Designing a minibinder against a DUF1877 domain-containing protein

A surface that mixes greasy and charged groups makes competing demands on a binder. Nonpolar side chains gain from being covered, whereas polar groups give up water on burial and need new partners in return. The helices and loops at this site on a DUF1877 domain-containing protein present both kinds, here to a helical minibinder of 81 residues. All structures and binding outcomes below are computed, not measured.

Target sequence: MTYEYFGAPDRATAARVPPLIDPTDTVERPTNSYVSIVKPETVSAMVLSLLGDTPPDATPPLELVVLHPAHAVMQLPPMLMDVLRNATEEELGAAAFIWSTFPDRRVPRDAYLLYRMLHDWTKFARDLHHAGHQLYCLMHS

Starting binder: HMTREELISAAIRKLRRRLRKVEASPDSPERREDIAALRRAISLLEEARRAVLDGSGDRFPAFFPALRNSPYVRALYRRLR

Modelled complex:
């Protein structure tokens, strides 16, 4: 299963993304997207804990934007983007190595692959920040 | 672009920074537990780094159960479940 992460300027715009599943729909699609096997709860918890020094039990929950029978849209915590934008290469390396010690089948188990994944996330967060967007995730049932 | 040794070294520096922060806090049973867990995790990472540098990298997975069992890592596991 994969998750579609995307930027939108507000919740109303994010909520409309699922209606764009029909290819004949003319509603404008978001231009900033990122597909990953890592679920949004995991991204939020790991990034905030390992890069943002947020205690694991204090990580903010995801917020439901819209719930449909076949999918949902969630908003990730806004602080996640700030943490990613400001992360240094050393911080990414430390986070990647610590993360690689977890036995999660849904996450790359190699520290180097995790480091590259986190680096891609920092670029994505910077692109979203430049566009004035917040981070959302589309989840299929 | 980081090598496996560089990734381990970065993790050690992060845990040492956390240890200094915890050591500066008021004494408590929680503080004492956190210091012990951080020192144990750092020691395990230092052994993993030596194994990589010595060419014994195949022994690397043997350190993962001990790291996973640290209070810091266990708290992350509970959060993810």

The starting binder cannot be placed on the target with confidence. It serves as the initial working design, the best so far, from which each round is made and against which it is judged.

In round 1, Leu7Met is predicted to improve binding greatly. A defined pose emerges, with Met7, in the binder's first helix, lying against target Gly93, Ala111, Tyr112 and Tyr115. Glycine and alanine leave room beside the aromatic rings, and unbranched, flexible methionine probably fits that space better than forked leucine. Met7 enters the working design.

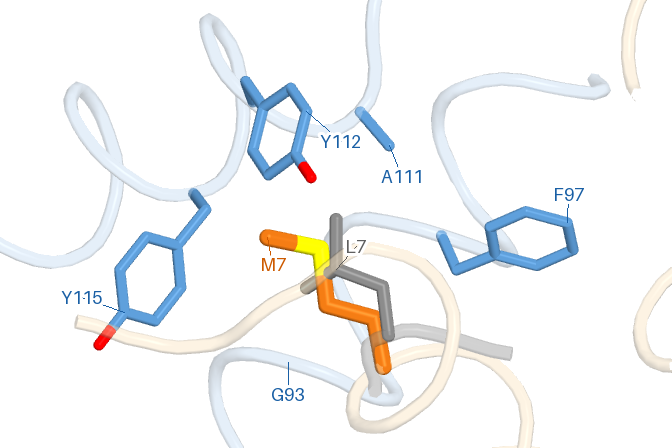
Leu7Met beside target Gly93, Phe97, Ala111, Tyr112 and Tyr115, with the old side chain gray, the new one orange and target residues blue. Here and below, any dashes link polar atoms that lie close in one sampled model; the description keeps to bonds found in a majority of the models.

Round 2 tries Leu15Gln + Phe60Trp, and the modelled interface deteriorates sharply. Binder position 15 still only grazes target Ile98, and Trp60, in the third helix, meets target Phe97 as Phe60 did. Binder Arg18 and Arg68 gain hydrogen bonds to the target backbone, while Lys14 and Arg79 lose packing. These exchanges do not clearly explain so large a decline.

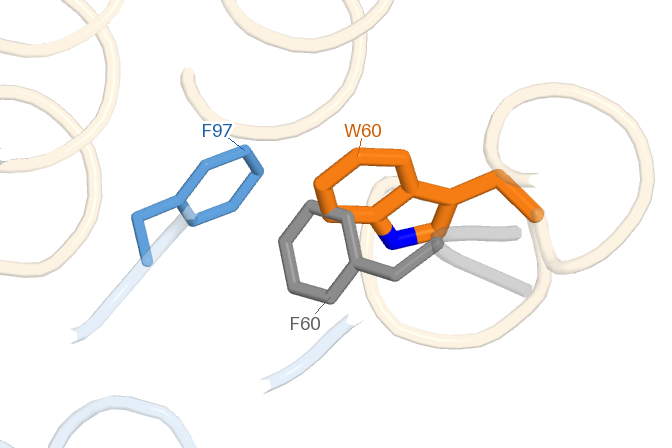
Phe60Trp beside target Phe97.

Met7His + Tyr72Leu, in round 3, is predicted to impair binding severely. No reliable pose remains. Histidine is more polar and less pliable than methionine and may suit the hollow at target Gly93 poorly. However, binder Tyr72, which rested on target Pro56, is replaced too, so either mutation could be responsible.

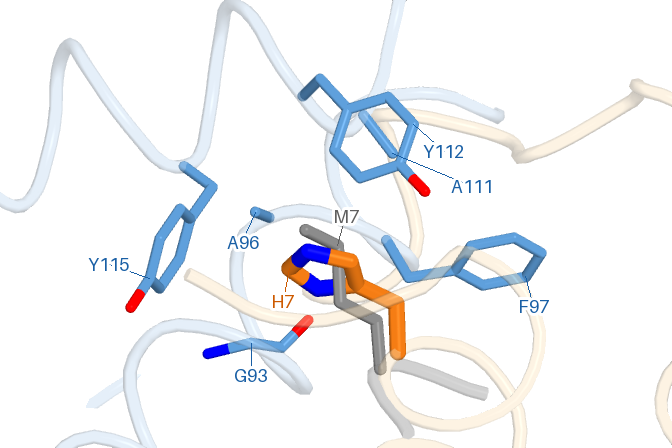
Met7His, laid onto the earlier pose, among target Gly93, Phe97, Tyr112 and Tyr115.

With Leu80Ile in round 4, predicted binding is essentially unchanged. This residue in the binder's fourth helix keeps its contacts with target Met46 and Phe102 and adds Thr42 and Asp104. The patch seems to accept either branched hydrocarbon, and touching more residues brings no evident benefit. Leu80 stays.

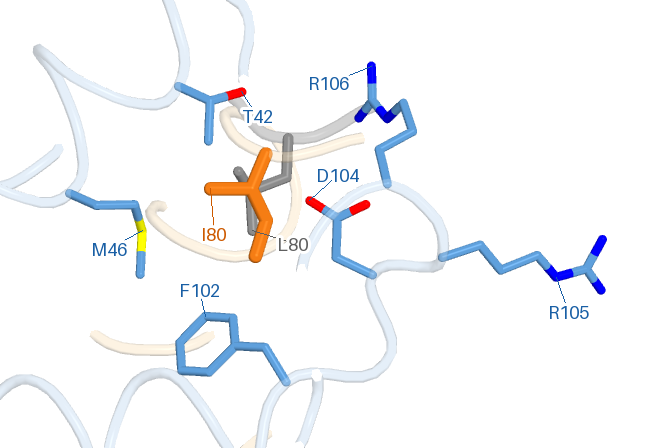
Leu80Ile near target Thr42, Met46, Phe102 and Asp104.

Round 5 introduces Lys14Arg + Leu76His, which is predicted to impair binding. Binder Arg14 keeps the salt bridge to target Asp53 and extends its backbone hydrogen bonding from Leu50 to Ser49 and Gly52, but loses lysine's packing. Binder His76 retains target Pro56 and Phe102 while giving up Met46, Ser49 and Leu50. A polar ring may cover this largely greasy patch less well than leucine.

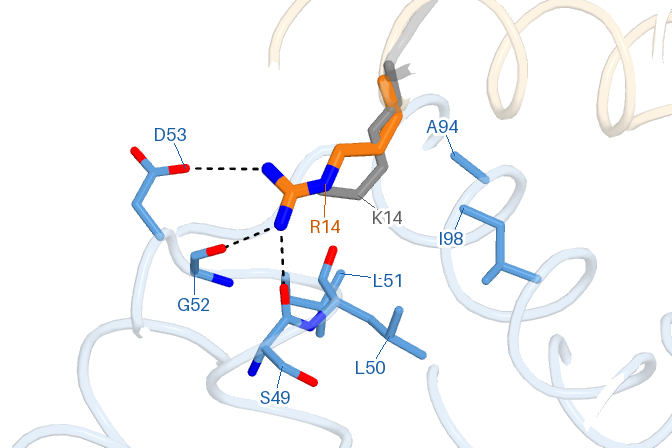
Lys14Arg near target Ser49, Leu50, Gly52 and Asp53.

Under Lys14Arg + Phe64Tyr, in round 6, the modelled interface improves. The pose shifts, and binder Arg14 holds only the salt bridge to target Asp53. In the third helix, Phe64 had rested on target Thr101, whereas Tyr64 packs against Ser100 and hydrogen-bonds to it. Tyrosine plausibly suits this polar spot by adding a hydroxyl while keeping the ring, although its effect is not separated from that of Arg14. Both mutations are carried forward.

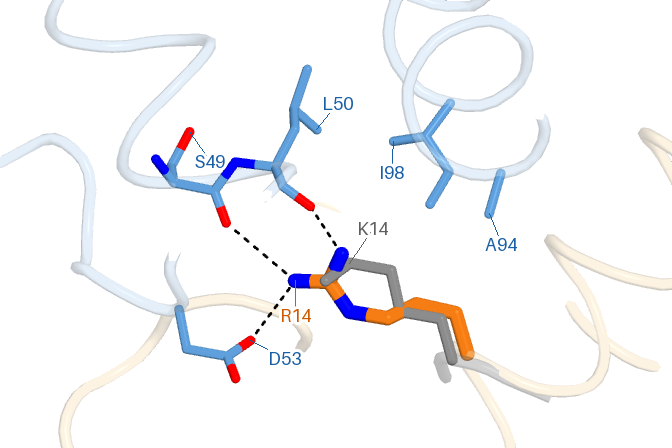
Lys14Arg with target Ser49, Leu50, Asp53, Ala94 and Ile98.

Round 7 tests Leu76Met + Arg79Lys, and the modelled interface deteriorates. In the binder's fourth helix, position 76 trades target Ile98 for Ser49, Leu50, Pro56 and Phe102, and position 79 moves from Pro55 to Pro56 and Asp57. A salt bridge from binder Arg17 to target Glu90 disappears, but one forms between Lys21 and Asp53. The contacts offer no clear cause.

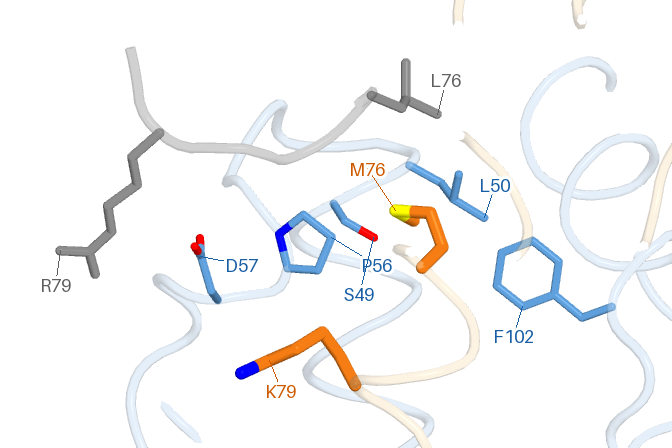
Leu76Met + Arg79Lys near target Leu50, Pro56, Asp57 and Phe102, with the old binder laid onto the new pose.

Arg79Lys + Arg81Leu, the pair in round 8, is predicted to impair binding. Leu81, at the binder's tail, reaches target Phe102, where Arg81 had no lasting partner. Lys79 loses arginine's contact with target Pro55, and binder Tyr72 loses a hydrogen bond to Thr101. The new hydrophobic contact apparently fails to offset the other changes.

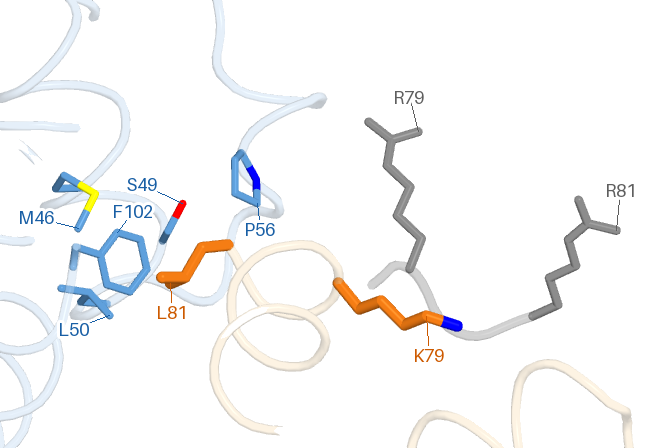
Arg79Lys + Arg81Leu near target Met46, Pro56 and Phe102, with the old binder laid onto the new pose.

In round 9, Ala11Glu + Arg79Tyr makes the modelled interface deteriorate drastically. The binder no longer settles into a dependable pose. Its Ala11 lay against target Phe97, where glutamate would probably bury a charge without a partner. Tyrosine might also fit poorly where Arg79 met target Pro55, so the cause remains open.

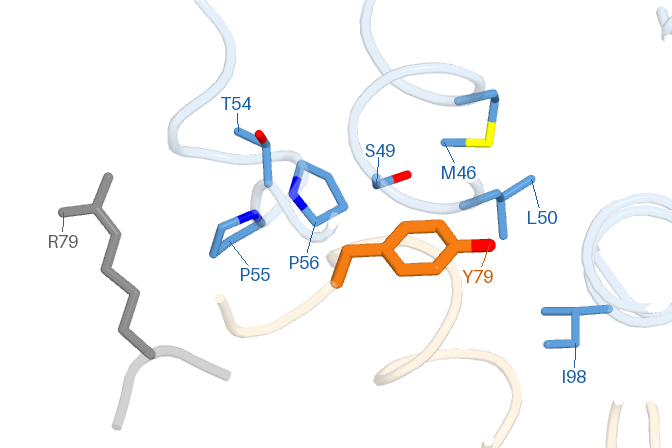
Arg79Tyr, laid onto the earlier pose, near target Leu50, Thr54, Pro55 and Pro56.

Round 10 combines Ala10Leu + Tyr64Ser and is predicted to impair binding greatly. Again the pose becomes uncertain. Binder Ala10 sat against target Glu90 and Ala94, where leucine may be too bulky to let the helices approach. Serine at 64 keeps a hydroxyl but lacks the reach that carried tyrosine's to target Ser100.

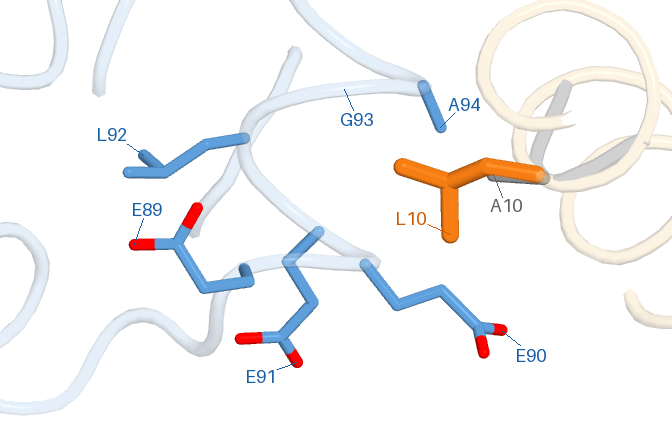
Ala10Leu, laid onto the earlier pose, beside target Glu90, Gly93 and Ala94.

With Leu45Met + Tyr64Thr in round 11, the modelled interface deteriorates. Met45, in the binder's second helix, touches target Phe97 as leucine did. Thr64 has no stable contact with the target, and the pose shifts. Together with the serine variant, this suggests that a hydroxyl on a short side chain cannot replace tyrosine, though both tests include another mutation.

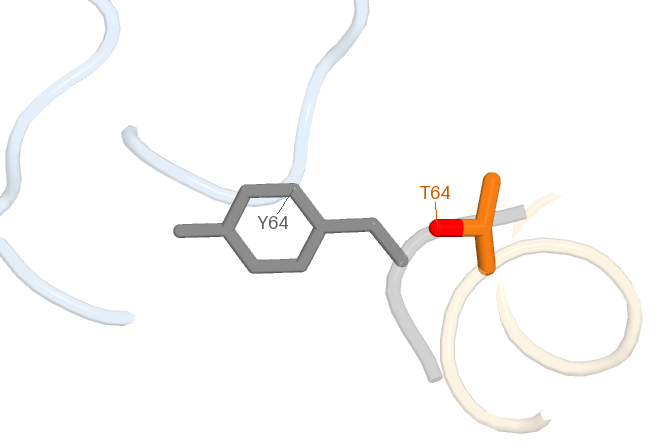
Tyr64Thr, with the old binder laid onto the new pose and no target residue close enough to draw.

Round 12 brings Arg4His + Leu15Ala, predicted to impair binding severely. Binder position 4 has no persistent target contact before or after, and position 15 loses only a glancing one with Ile98. Both replacements of Leu15 have accompanied large declines, so it might support the binder's own fold, but neither was tested alone.

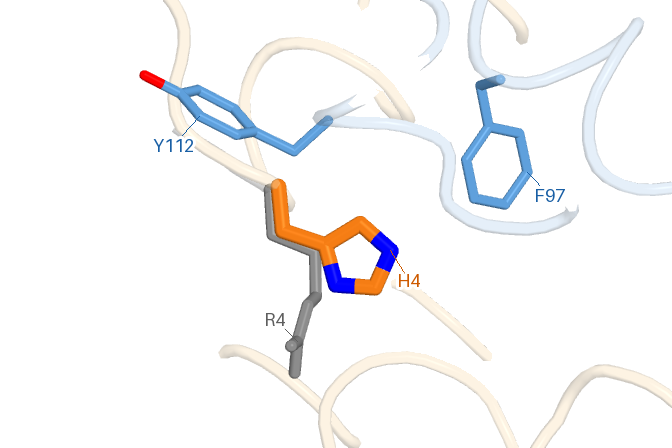
Arg4His with target Phe97 and Tyr112.

Arg31Gln + Pro65Glu, in round 13, is predicted to improve binding. Neither binder position engages the target before or after, so the effect is probably indirect. Replacing proline may steady the third helix next to Tyr64, and the pair lowers the binder's positive charge. Elsewhere, binder Arg14 gains packing on target Leu50 and a hydrogen bond to the Gly52 backbone, and Lys21 pairs with Asp53, while some other contacts lapse. Both mutations join the working design.

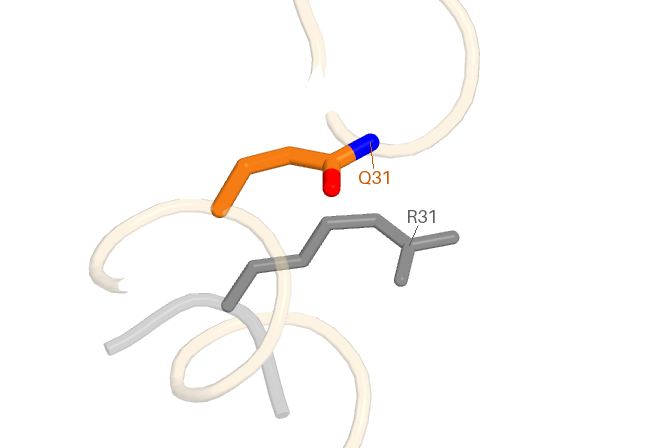
Arg31Gln, with no target residue near enough to draw.

Round 14 makes Arg13Tyr, and the modelled interface holds about level. Binder Arg13 formed a salt bridge with target Glu90, whereas Tyr13 finds no regular partner. A new bridge from binder Arg17 to target Asp53 may compensate, or the original may be worth little in competition with water. Arg13 is retained.

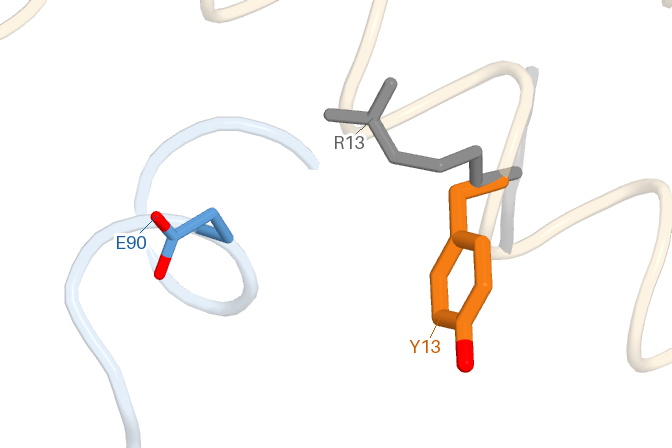
Arg13Tyr beside target Glu90.

For Ala10Gly + Arg81Leu, in round 15, the prediction is impaired binding. Without its methyl group, binder position 10 only brushes target Glu90 and Ala94, and Arg14 loses its packing on Ala94. Glycine also tends to loosen helices. Position 81 stays clear of the target, but its mutation could still contribute.

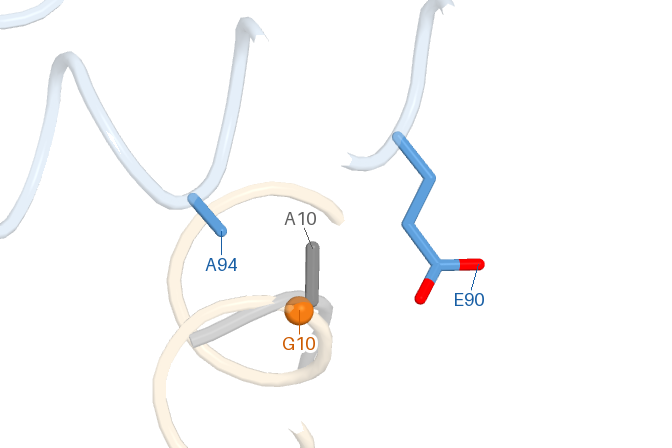
Ala10Gly beside target Glu90 and Ala94.

Round 16 applies Met7Leu + Tyr64Phe, and the modelled interface deteriorates. Both restore starting residues. Binder Leu7 keeps target Gly93, Phe97 and Tyr112 but no longer reaches Ala111 or Tyr115. Binder Phe64 still packs on Phe97 and Thr101 but lacks tyrosine's hydrogen bonds to the Ser100 side chain and backbone. The result is consistent with methionine's reach and tyrosine's hydroxyl both being useful.

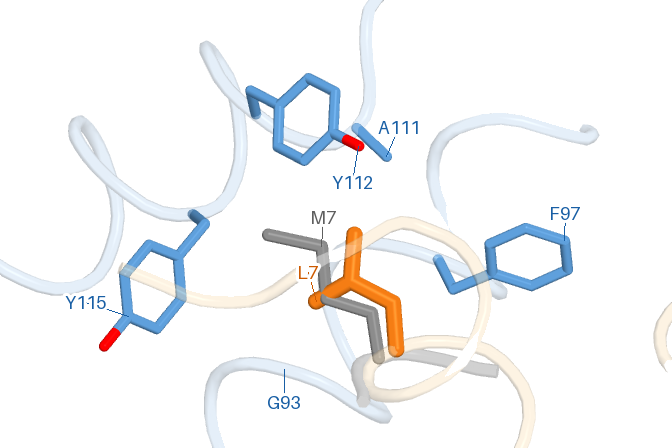
Met7Leu among target Gly93, Phe97, Ala111, Tyr112 and Tyr115.

In round 17, Arg81Leu alone is predicted to impair binding greatly. Neither side chain holds a target contact, yet binder Tyr64 loses its hydrogen bond to the Ser100 backbone, Val73 leaves Phe102, and Leu76 leaves Pro56. Why the tail matters so much is unclear. Since this decline exceeds that of round 15, the earlier result cannot be pinned on Gly10.

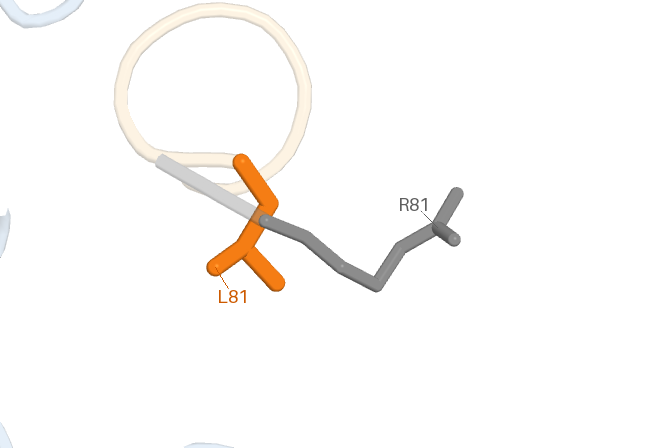
Arg81Leu, with no target residue within drawing range.

The best design overall is that of round 13, carrying Leu7Met + Lys14Arg + Arg31Gln + Phe64Tyr + Pro65Glu. It has a confidently modelled interface and is predicted to bind far better than the start.

Final binder: HMTREEMISAAIRRLRRRLRKVEASPDSPEQREDIAALRRAISLLEEARRAVLDGSGDRFPAFYEALRNSPYVRALYRRLR

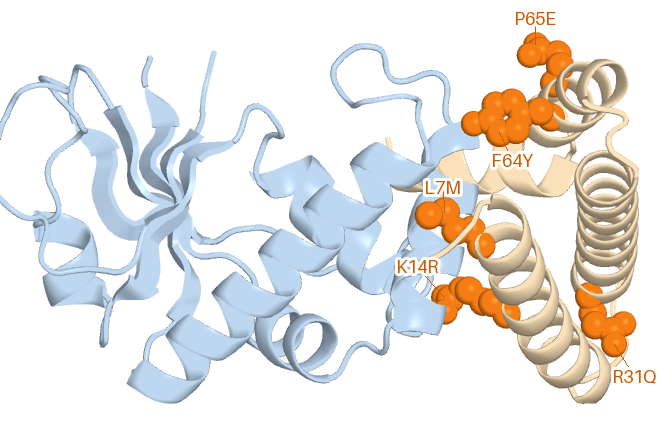
The final complex, with the target pale blue, the binder pale orange and side chains that differ from the start as orange spheres.

On this target, the predictions most clearly favor a long, flexible, nonpolar side chain at binder position 7, with methionine reaching across target Gly93 to Ala111, Tyr112 and Tyr115. Binder positions 10 and 11 lie against target Ala94 and appear to suit alanine. Target Phe97 is covered by binder Met7, Ile8, Leu45, Phe60 and Tyr64, and the fourth helix covers Pro56 and Phe102 with Val73, Leu76, Tyr77 and Leu80, where isoleucine does about as well.

Among polar contacts, the models favor tyrosine at binder position 64, hydrogen-bonded to target Ser100. Arg14 bonds to the backbone of target Ser49, Leu50 and Gly52, and Lys21 pairs with Asp53, while the bridge from Arg13 to Glu90 seems dispensable. Away from the contact surface, the predictions favor Gln31 with Glu65, and keeping Arg81. They argue against leucine at 7 or 81 and, on the weaker evidence of paired mutations, against histidine at 7 or 76, bulk at 10, charge at 11, short side chains at 64, and replacing Leu15 or Arg79.